Mutations in a nanobody designed against a DUF7793 domain

The target was a DUF7793 domain-containing protein from Flavobacteriaceae.

Target sequence: MTSEKDIIQFDRAKLWTENGILFCQIRNTNVNLNLEIETLDNYINAVVKLCNGKPMPFLIDLRSSQGTILNPAAKLLAGNNDLKKLRLSEAFIINSIKMKLLINSYKRIFEPVTPFQIFDNLKDGLEYCIKIKNDYYDGER

Starting nanobody, numbered sequentially along the chain: QVQLQESGGGLVQAGGSLRLSCAASGSIPSIPSMTWYRQAPGKQREWVATMLISGEPYYASSVEGRFTLSRDNAKNTVYLQMNSLKPEDTAVYYCNLYYGGVDYWGQGTQVTVSS

Modelled complex:
């Protein structure tokens, strides 16, 4: 039972943990809506709560997102000390070149430290996250 | 407390089939996502397949098209149907689930594929 304690639902985002992976599904279909600092801060707090101190790969599904991230929000996302301890890697799932350019710009300018890859489908992104998890926790079995 | 028990391993000729089972018991109301790994002697543990909570299955490229996951929620059991087996599939197969922030592992079941 993936109860409500493993899932946090916002108006335009769904965040949960599953299989030791932090899933973020961002659904912003309005190009005039940009990720605001207050909204991002709420998402960050939810991620930290869901991870509960356990570092894990992040799978970030942006296939239903058309917005952008403004510089103050990008700095908050990149610089949050709790996220730095928790995000082992990032798999970005996209369906547009515009989003690919946005992610690459964000990573180059603001957050070049966390390993990442960009995928056009969930399967490849999930496989990447599973490998990162298995490699990081190698020997726990 | 959650316990996992694998079964269904054995010796089979190349090209044959086996069906592995992983039964979950204890303080778990339903099966969360489930993963099969395998480990051959002297090698690192290798991901085989994952069934997400949604029931959507995902497979390593080395087994895709040959292996199929299924789930029986009433029995808290996940199955791995292995067809067209190859000697390279020889390993101990482990099931794993993640629940309450903890990874649980079964004891493993040996699969041996002879040429």
């Amino acid at each position: 039972m993936t109860s409500e304690k493993d899932i946090i639902q916002f108006d335009r985002a769904k965040l949960w943990t599953e299989n030791g992976i932090l899933f973020c599904q961002i659904r912003n279909t309005n190009v005039n809506l940009n990720l605001e600092i207050e909204t991002l801060d709420n998402y960050i707090n939810a991620v930290v709560k869901l991870c509960n101190g356990k570092p894990m790969p992040f799978l970030i599904d942006l296939r239903s997102s058309q917005g952008t991230i403004l510089n103050p929000a990008a700095k908050l996302l990149a610089g949050n000390n709790d996220l730095k301890k928790l995000r082992l890697s990032e798999a970005f799932i996209i369906n547009s070149i515009k989003m690919k350019l946005l992610i690459n710009s964000y990573k180059r300018i603001f957050e070049p430290v966390t390993p990442f890859q960009i995928f056009d489908n969930l399967k490849d992104g999930l496989e990447y996250c599973i490998k990162i998890k298995n490699d990081y926790y190698d020997g726990e079995r | 407390q959650v316990q996992l028990q694998e079964s269904g391993g054995g010796l089979v000729q190349a090209g044959g089939s086996l069906r592995l089972s992983c039964a979950a018991s204890g303080s778990i109301p339903s099966i969360p996502s489930m993963t099969w790994y395998r480990q051959a002697p002297g090698k690192q543990r290798e991901w085989v397949a994952t069934m997400l909570i949604s029931g959507e299955p995902y497979y390593a490229s080395s087994v895709e098209g040959r292996f199929t996951l299924s789930r029986d929620n009433a029995k808290n059991t996940v199955y791995l149907q292995m067809n067209s087996l190859k000697p390279e599939d020889t390993a101990v197969y482990y099931c794993n689930l993640y629940y309450g922030g903890v990874d649980y592992w079964g004891q493993g079941t040996q699969v041996t594929v002879s040429s």

All structures, and all gains, losses and ties in binding, were computed rather than measured.

In p.Thr35His/p.Asn96Ser, the binder gave up a CDR1 threonine hydrogen-bonded to target Asn19 and a CDR3 asparagine that grazed target Asn19 and Lys133. The predicted hold on the target was far looser than that of the starting design, which remained the baseline. No reliable complex emerged. Histidine may have been too bulky for the hydrogen-bonding site, but the pair of mutations left this untested.

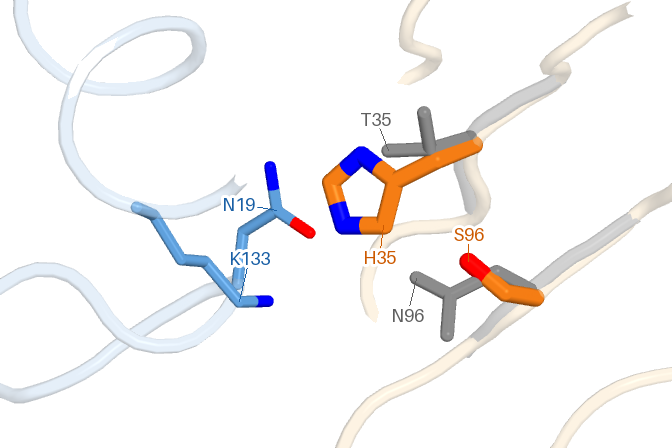
Mutations p.Thr35His/p.Asn96Ser, laid onto the baseline pose near target Asn19 and Lys133, with old side chains gray, new ones orange and target residues blue. Here and below, any dashes link polar atoms that lie close in one sampled model; the text counts only contacts that most of the models share.

The mutation p.Ile53Arg replaced a CDR2 residue that lay against target Glu18 and made a backbone hydrogen bond to it. In silico, affinity was on par with the baseline, and the mutation was set aside. Arginine kept both contacts and added a hydrogen bond to the backbone of target Thr17. Its long stem could apparently stand in for isoleucine, while the extra bond brought no net gain.

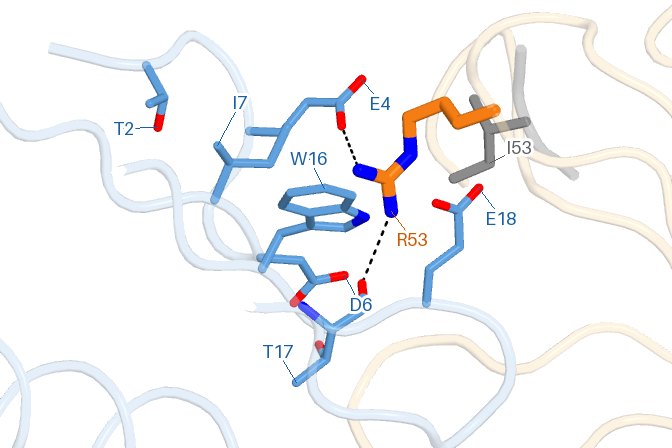
Mutation p.Ile53Arg beside target Asp6, Thr17 and Glu18.

The variant p.Tyr58Arg/p.Asp103Gly removed a CDR2 ring resting on the target's helical Leu122, Lys123 and Leu126, and a CDR3 carboxylate paired with target Lys54 and Lys133. The prediction: a much worse binder, which was discarded. It could not be placed with confidence. Both mutations made the binder more positive opposite lysines, so either could have been responsible.

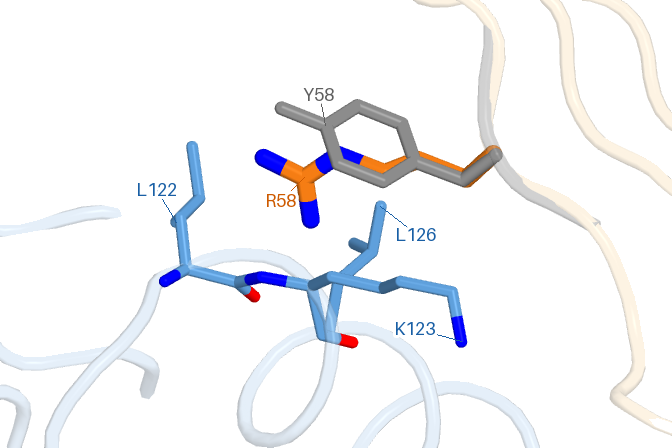
Mutation p.Tyr58Arg, laid onto the baseline pose by target Leu122, Lys123 and Leu126.

The variant p.Pro29Met/p.Thr50Ile/p.Leu52Tyr/p.Tyr98Ala altered all three CDRs. Binder Pro29 had brushed target Met1, Thr50 had touched Ile130, Leu52 had met Glu18 and Leu126, and Tyr98 had covered Asn19, Gly20 and Lys54. With these mutations, affinity was expected to fall steeply, and the baseline stood. The binding arrangement became uncertain. Loss of the Tyr98 ring was one plausible cause among several.

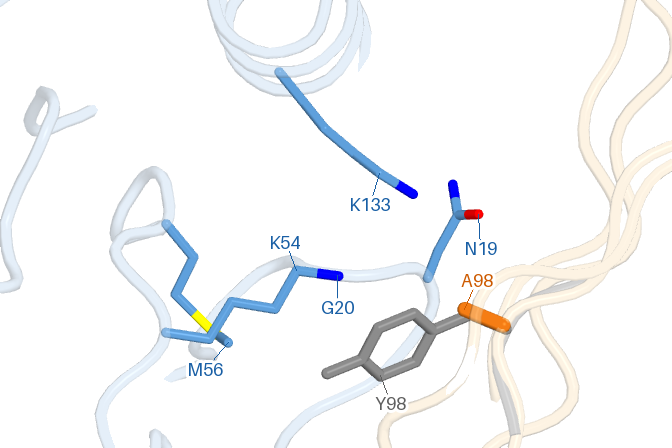
Mutation p.Tyr98Ala, laid onto the baseline pose near target Asn19, Gly20 and Lys54.

In p.Pro29Met/p.Leu52His/p.Ile53Asn/p.Asn96Ser, two marginal binder residues changed along with the CDR2 pair Leu52 and Ile53, both of which lay on target Glu18. The variant's computed affinity appeared far lower than the baseline's, and it was dropped. No dependable pose was found. Polar replacements may have weakened the CDR2 packing, although no mutation was isolated.

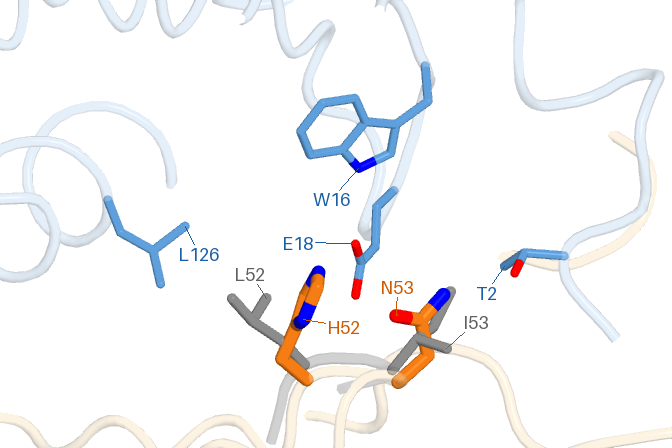
Mutations p.Leu52His/p.Ile53Asn, laid onto the baseline pose near target Glu18 and Leu126.

The mutation p.Gly101Trp put a large side chain at a CDR3 position that had scarcely reached target Lys54. Against the target, it made for a better predicted binder and became the baseline. The tryptophan hydrogen-bonded to the backbone of target Leu50 and Cys51 and lay against Asn52, while its own backbone bonded to Lys54. An indole offers both a broad face and an NH donor, which probably suited this previously unused junction of helix and loop.

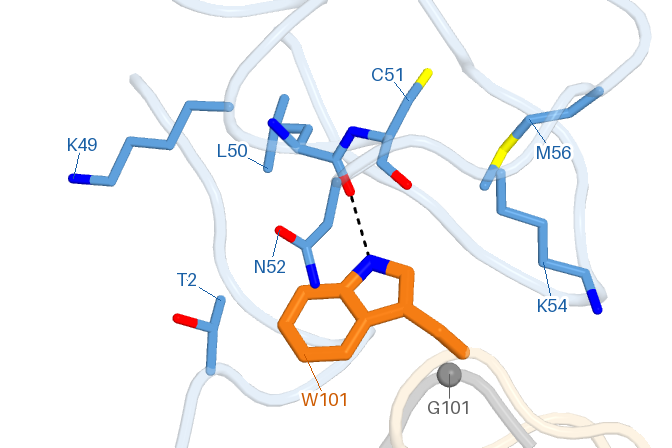
Mutation p.Gly101Trp beside target Leu50, Cys51, Asn52 and Lys54.

The variant p.Ser33Asp/p.Tyr58Arg/p.Tyr99Met/p.Asp103Leu changed the binder's CDR1 Ser33, which touched target Glu18 and bonded to the Asn19 backbone. It also replaced Tyr58 on the target helix, Tyr99, which had no lasting contact, and Asp103, now paired with target Lys133 alone. The modelled grip was much looser, so the baseline was kept. No trustworthy complex formed. An acid beside target Glu18, a base beside Lys123 and a lost salt bridge were all possible liabilities.

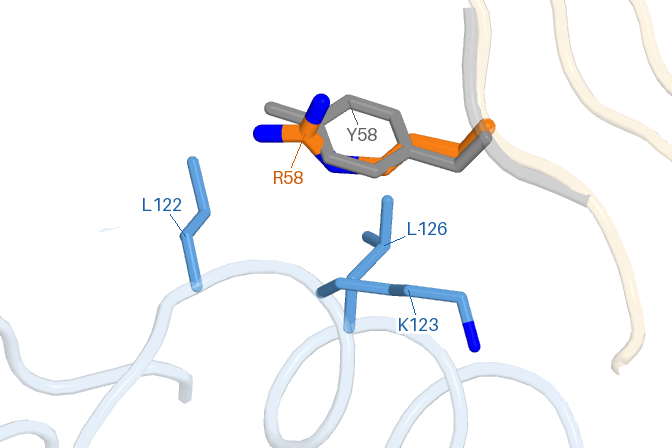
Mutation p.Tyr58Arg from this variant, laid onto the baseline pose by target Leu122, Lys123 and Leu126.

On its own, p.Tyr58Arg exchanged the ring on target Leu122, Lys123 and Leu126 for a flexible cation. In silico, affinity declined sharply, and tyrosine was retained. The pose was again unresolved. This mutation was thus sufficient to disrupt the prediction, presumably because the leucines and the lysine stem favored a flat, uncharged partner.

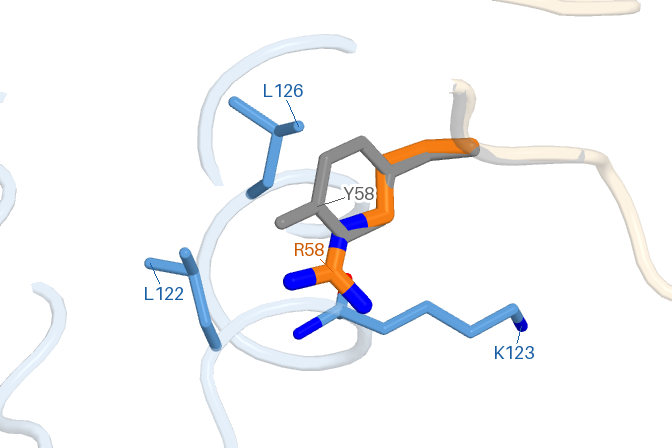
The single mutation p.Tyr58Arg, laid onto the baseline pose against target Leu122, Lys123 and Leu126.

The variant p.Ile53Arg/p.Trp101Phe altered the binder's isoleucine on target Glu18 and the indole bonded to target Leu50 and Cys51. The computed result: essentially no change in binding, and no new baseline. Arginine bonded to the target's Thr17 backbone and formed a salt bridge with Glu18. Phenylalanine lost the indole's hydrogen bonds but lay against target Cys51, Asn52, Lys54 and Met56. Aromatic packing may therefore have mattered more than the NH, unless the arginine masked a loss.

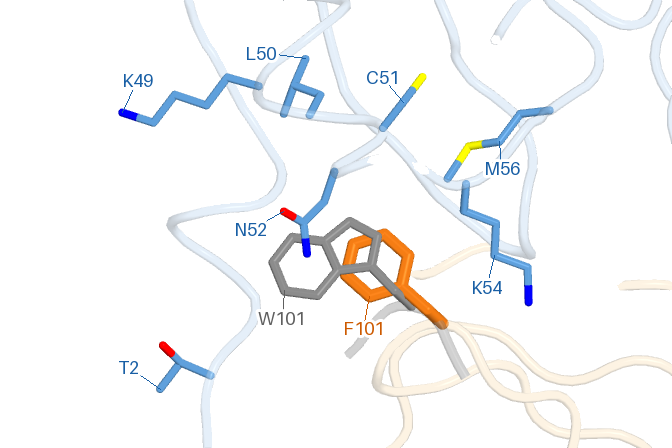
Mutation p.Trp101Phe among target Cys51, Asn52, Lys54 and Met56.

The mutation p.Tyr98Trp enlarged the CDR3 ring covering target Asn19, Gly20 and Lys54. In that event, affinity was predicted to decrease greatly, and the mutation was rejected. Tryptophan still touched target Asn19 and Gly20 but traded Lys54 for Lys133 and Tyr137, and binder Asp103 lost its salt bridge to Lys133. The larger ring seemed to intrude on a neighboring ion pair.

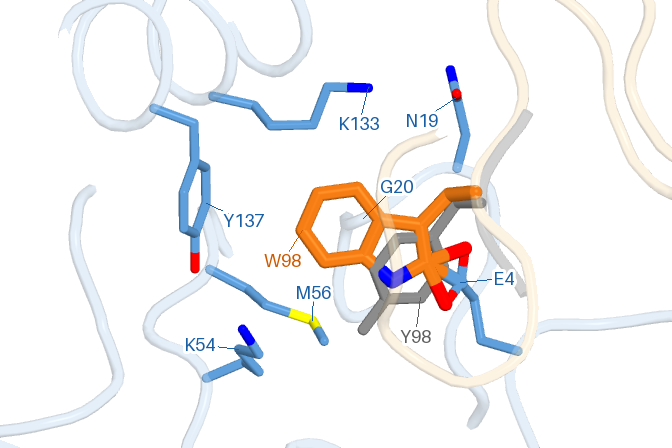
Mutation p.Tyr98Trp among target Asn19, Gly20, Lys54, Lys133 and Tyr137.

In p.Thr35His/p.Thr50Asn/p.Leu52Lys/p.Ile53Gln, polar side chains replaced the binder's Thr35, bonded to target Asn19, Thr50, now only skimming Asn19 and Ile130, and Leu52 and Ile53, both on Glu18. Modelled affinity seemed far below the baseline's, and the variant went no further. Its position on the target was uncertain. A lysine near Glu18 might look complementary, but any such benefit did not rescue this combination.

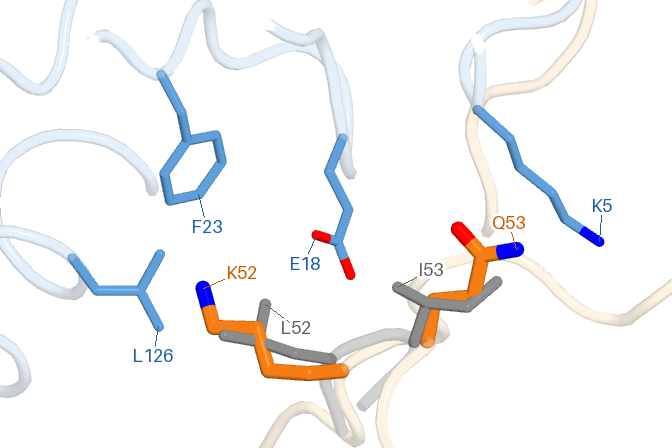
Mutations p.Leu52Lys/p.Ile53Gln, laid onto the baseline pose near target Glu18, Phe23 and Leu126.

The single mutation p.Asn96Ser shortened the CDR3 residue that lightly touched target Asn19 and Lys133. It made for an essentially unchanged binder in the prediction and was not adopted. Serine made no persistent contact. Position 96 apparently contributed little, which cast suspicion on p.Thr35His in the earlier double mutant.

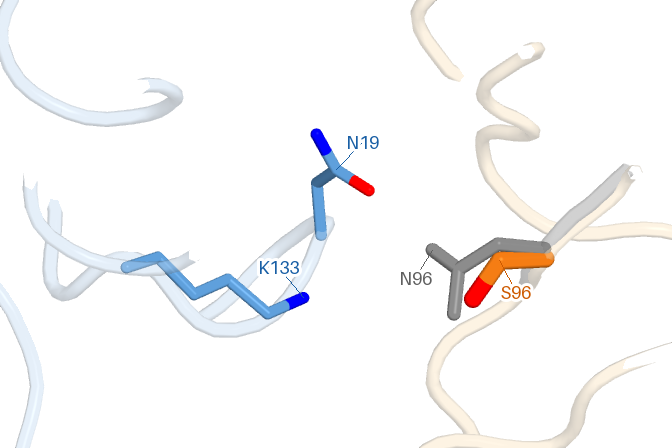
Mutation p.Asn96Ser near target Asn19 and Lys133.

The variant p.Thr50Tyr/p.Tyr58Asp/p.Tyr99Arg/p.Trp101Gly changed the binder's lightly engaged Thr50 and unengaged Tyr99, and removed the rings lying on target Leu126 and Asn52, respectively Tyr58 and Trp101. It left the predicted hold far weaker, and the baseline stayed. No credible pose was obtained. Stripping aromatic contacts from two separate patches was a likely cause, though the shares could not be separated.

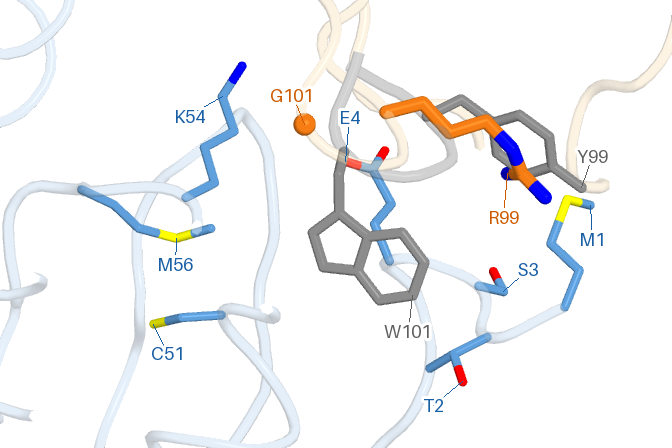
Mutations p.Tyr99Arg/p.Trp101Gly, laid onto the baseline pose near target Glu4, Cys51, Lys54 and Met56.

The mutation p.Thr50Leu lengthened the CDR2 side chain that just reached target Asn19 and Ile130. In silico, affinity roughly matched the baseline, which was retained. Leucine settled against both residues, while binder Tyr58 lost contact with target Leu122. The site evidently had room for an aliphatic group, but filling it this way gave no clear benefit.

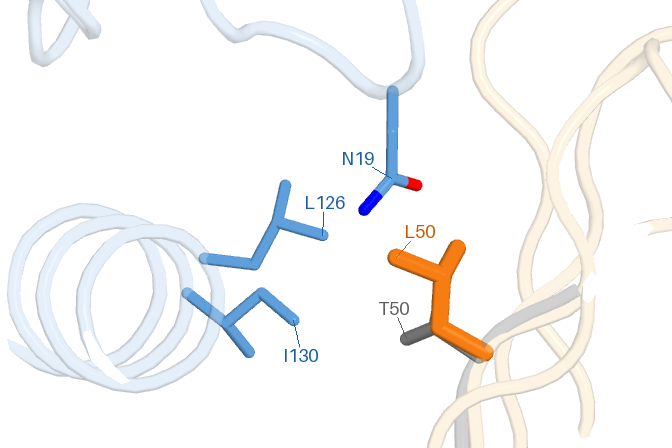
Mutation p.Thr50Leu near target Asn19, Leu126 and Ile130.

The variant p.Tyr98Gly/p.Trp101Ile removed two CDR3 rings, one over target Asn19, Gly20 and Lys54, the other by Leu50, Cys51 and Asn52. The forecast: a far poorer binder, not carried forward. Glycine hardly reached target Asn19. Isoleucine touched target Asn52 and Lys54 and kept the backbone bond to Lys54, but lacked the indole's hydrogen bonds. The reduced coverage of both target loops probably explained the decline.

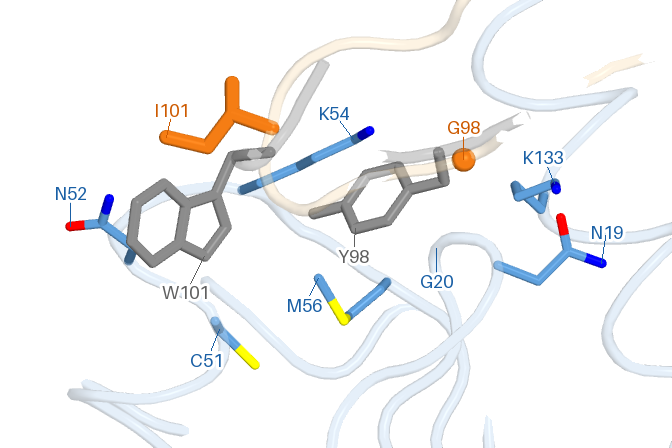
Mutations p.Tyr98Gly/p.Trp101Ile near target Asn19, Gly20, Asn52 and Lys54.

The mutation p.Ser30Glu added a charge at a CDR1 position with no stable target contact. With it, affinity was expected to stay about level, and serine was kept. The glutamate likewise found no steady partner, and probably remained in solvent.

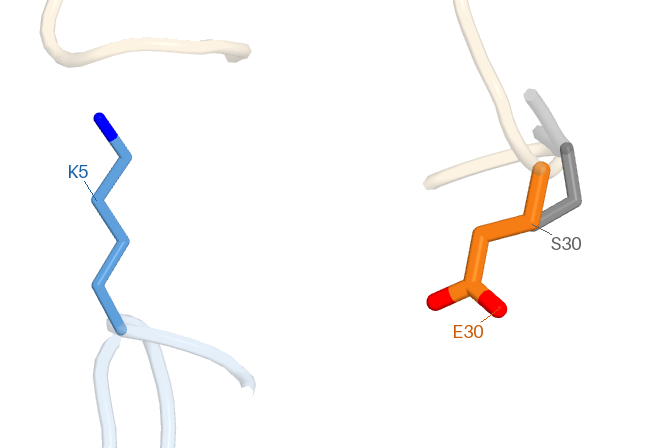
Mutation p.Ser30Glu, shown with target Lys5.

The variant p.Thr50Leu/p.Leu52Met/p.Ile53Arg/p.Gly100Asn changed the binder's Thr50, at the fringe of target Asn19 and Ile130, Leu52 and Ile53 on target Glu18, and Gly100, a CDR3 residue without a regular partner. Its computed affinity appeared higher, and it became the baseline. Leu50 met target Asn19 and Leu126, and Met52 reached Phe23 as well as Glu18. Arg53 formed salt bridges with target Asp6 and Glu18 and bonded to the Thr17 backbone, while Asn100 bonded to target Lys5. Binder Ser33 lost its bond to target Asn19. Since the leucine and arginine had each been neutral alone, the gain may have come from the other two mutations or from the combination.

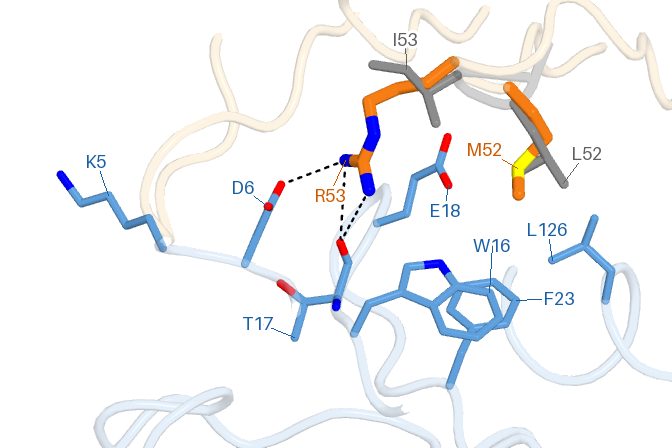
Mutations p.Leu52Met/p.Ile53Arg near target Asp6, Thr17, Glu18 and Phe23.

In p.Leu50Ile/p.Tyr59Val, two CDR2 residues changed: Leu50, on target Asn19 and Leu126, and Tyr59, whose backbone bonded to target Lys123. Against the target, the pair made for a better modelled binder and was adopted. Ile50 touched target Asn19 and Ile130, Val59 preserved the backbone bond, and the binder's framework Ser61 gained hydrogen bonds to target Glu127. The two β-branched residues may have seated this segment better on the target helix, but neither could be credited separately.

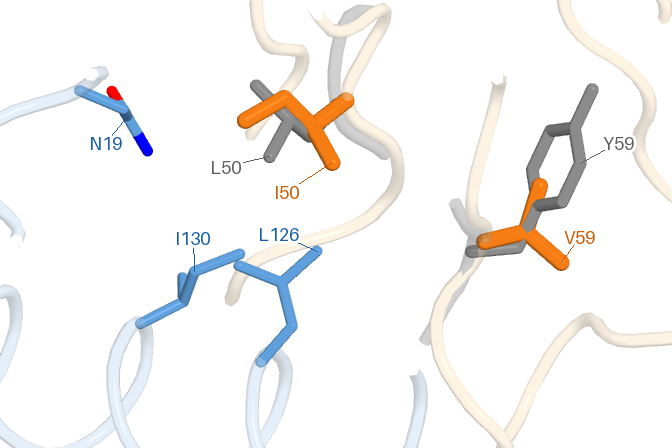
Mutations p.Leu50Ile/p.Tyr59Val, shown with target Asn19, Leu126 and Ile130.

This variant was the best overall, with a confidently modelled interface and predicted binding far better than at the start. It carried p.Thr50Ile/p.Leu52Met/p.Ile53Arg/p.Tyr59Val/p.Gly100Asn/p.Gly101Trp.

Final nanobody: QVQLQESGGGLVQAGGSLRLSCAASGSIPSIPSMTWYRQAPGKQREWVAIMMRSGEPYVASSVEGRFTLSRDNAKNTVYLQMNSLKPEDTAVYYCNLYYNWVDYWGQGTQVTVSS

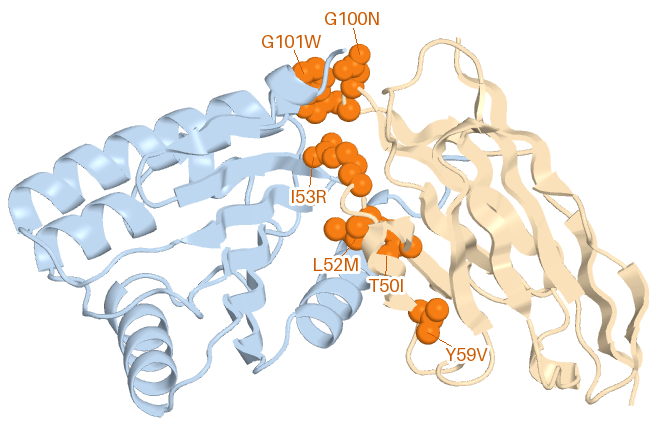
The final complex, with the target pale blue, the binder pale orange and side chains differing from the start as orange spheres.

The predictions favored three aromatic contacts: binder Tyr58 on target Lys123 and Leu126, Tyr98 over target Asn19 and Gly20, and tryptophan, or perhaps phenylalanine, at position 101 beside target Asn52 and Lys54. In CDR2, they favored an aliphatic residue at 50 against target Asn19 and Ile130, methionine at 52 toward Phe23 and arginine at 53 toward Asp6, though these paid off only in combinations. The best design also kept binder Thr35 bonded to target Asn19 and Asp103 paired with target Lys133. Its framework residues Arg45, Trp47 and Glu64 lined the target helix at Asn134, Ile130 and Lys123, respectively.

The predictions argued against arginine at binder position 58 and tryptophan at 98 and, less directly, against histidine at 35, removal of the CDR3 rings or Asp103, and polar replacements at both 52 and 53. The mutations tried alone at positions 30 and 96 made little computed difference.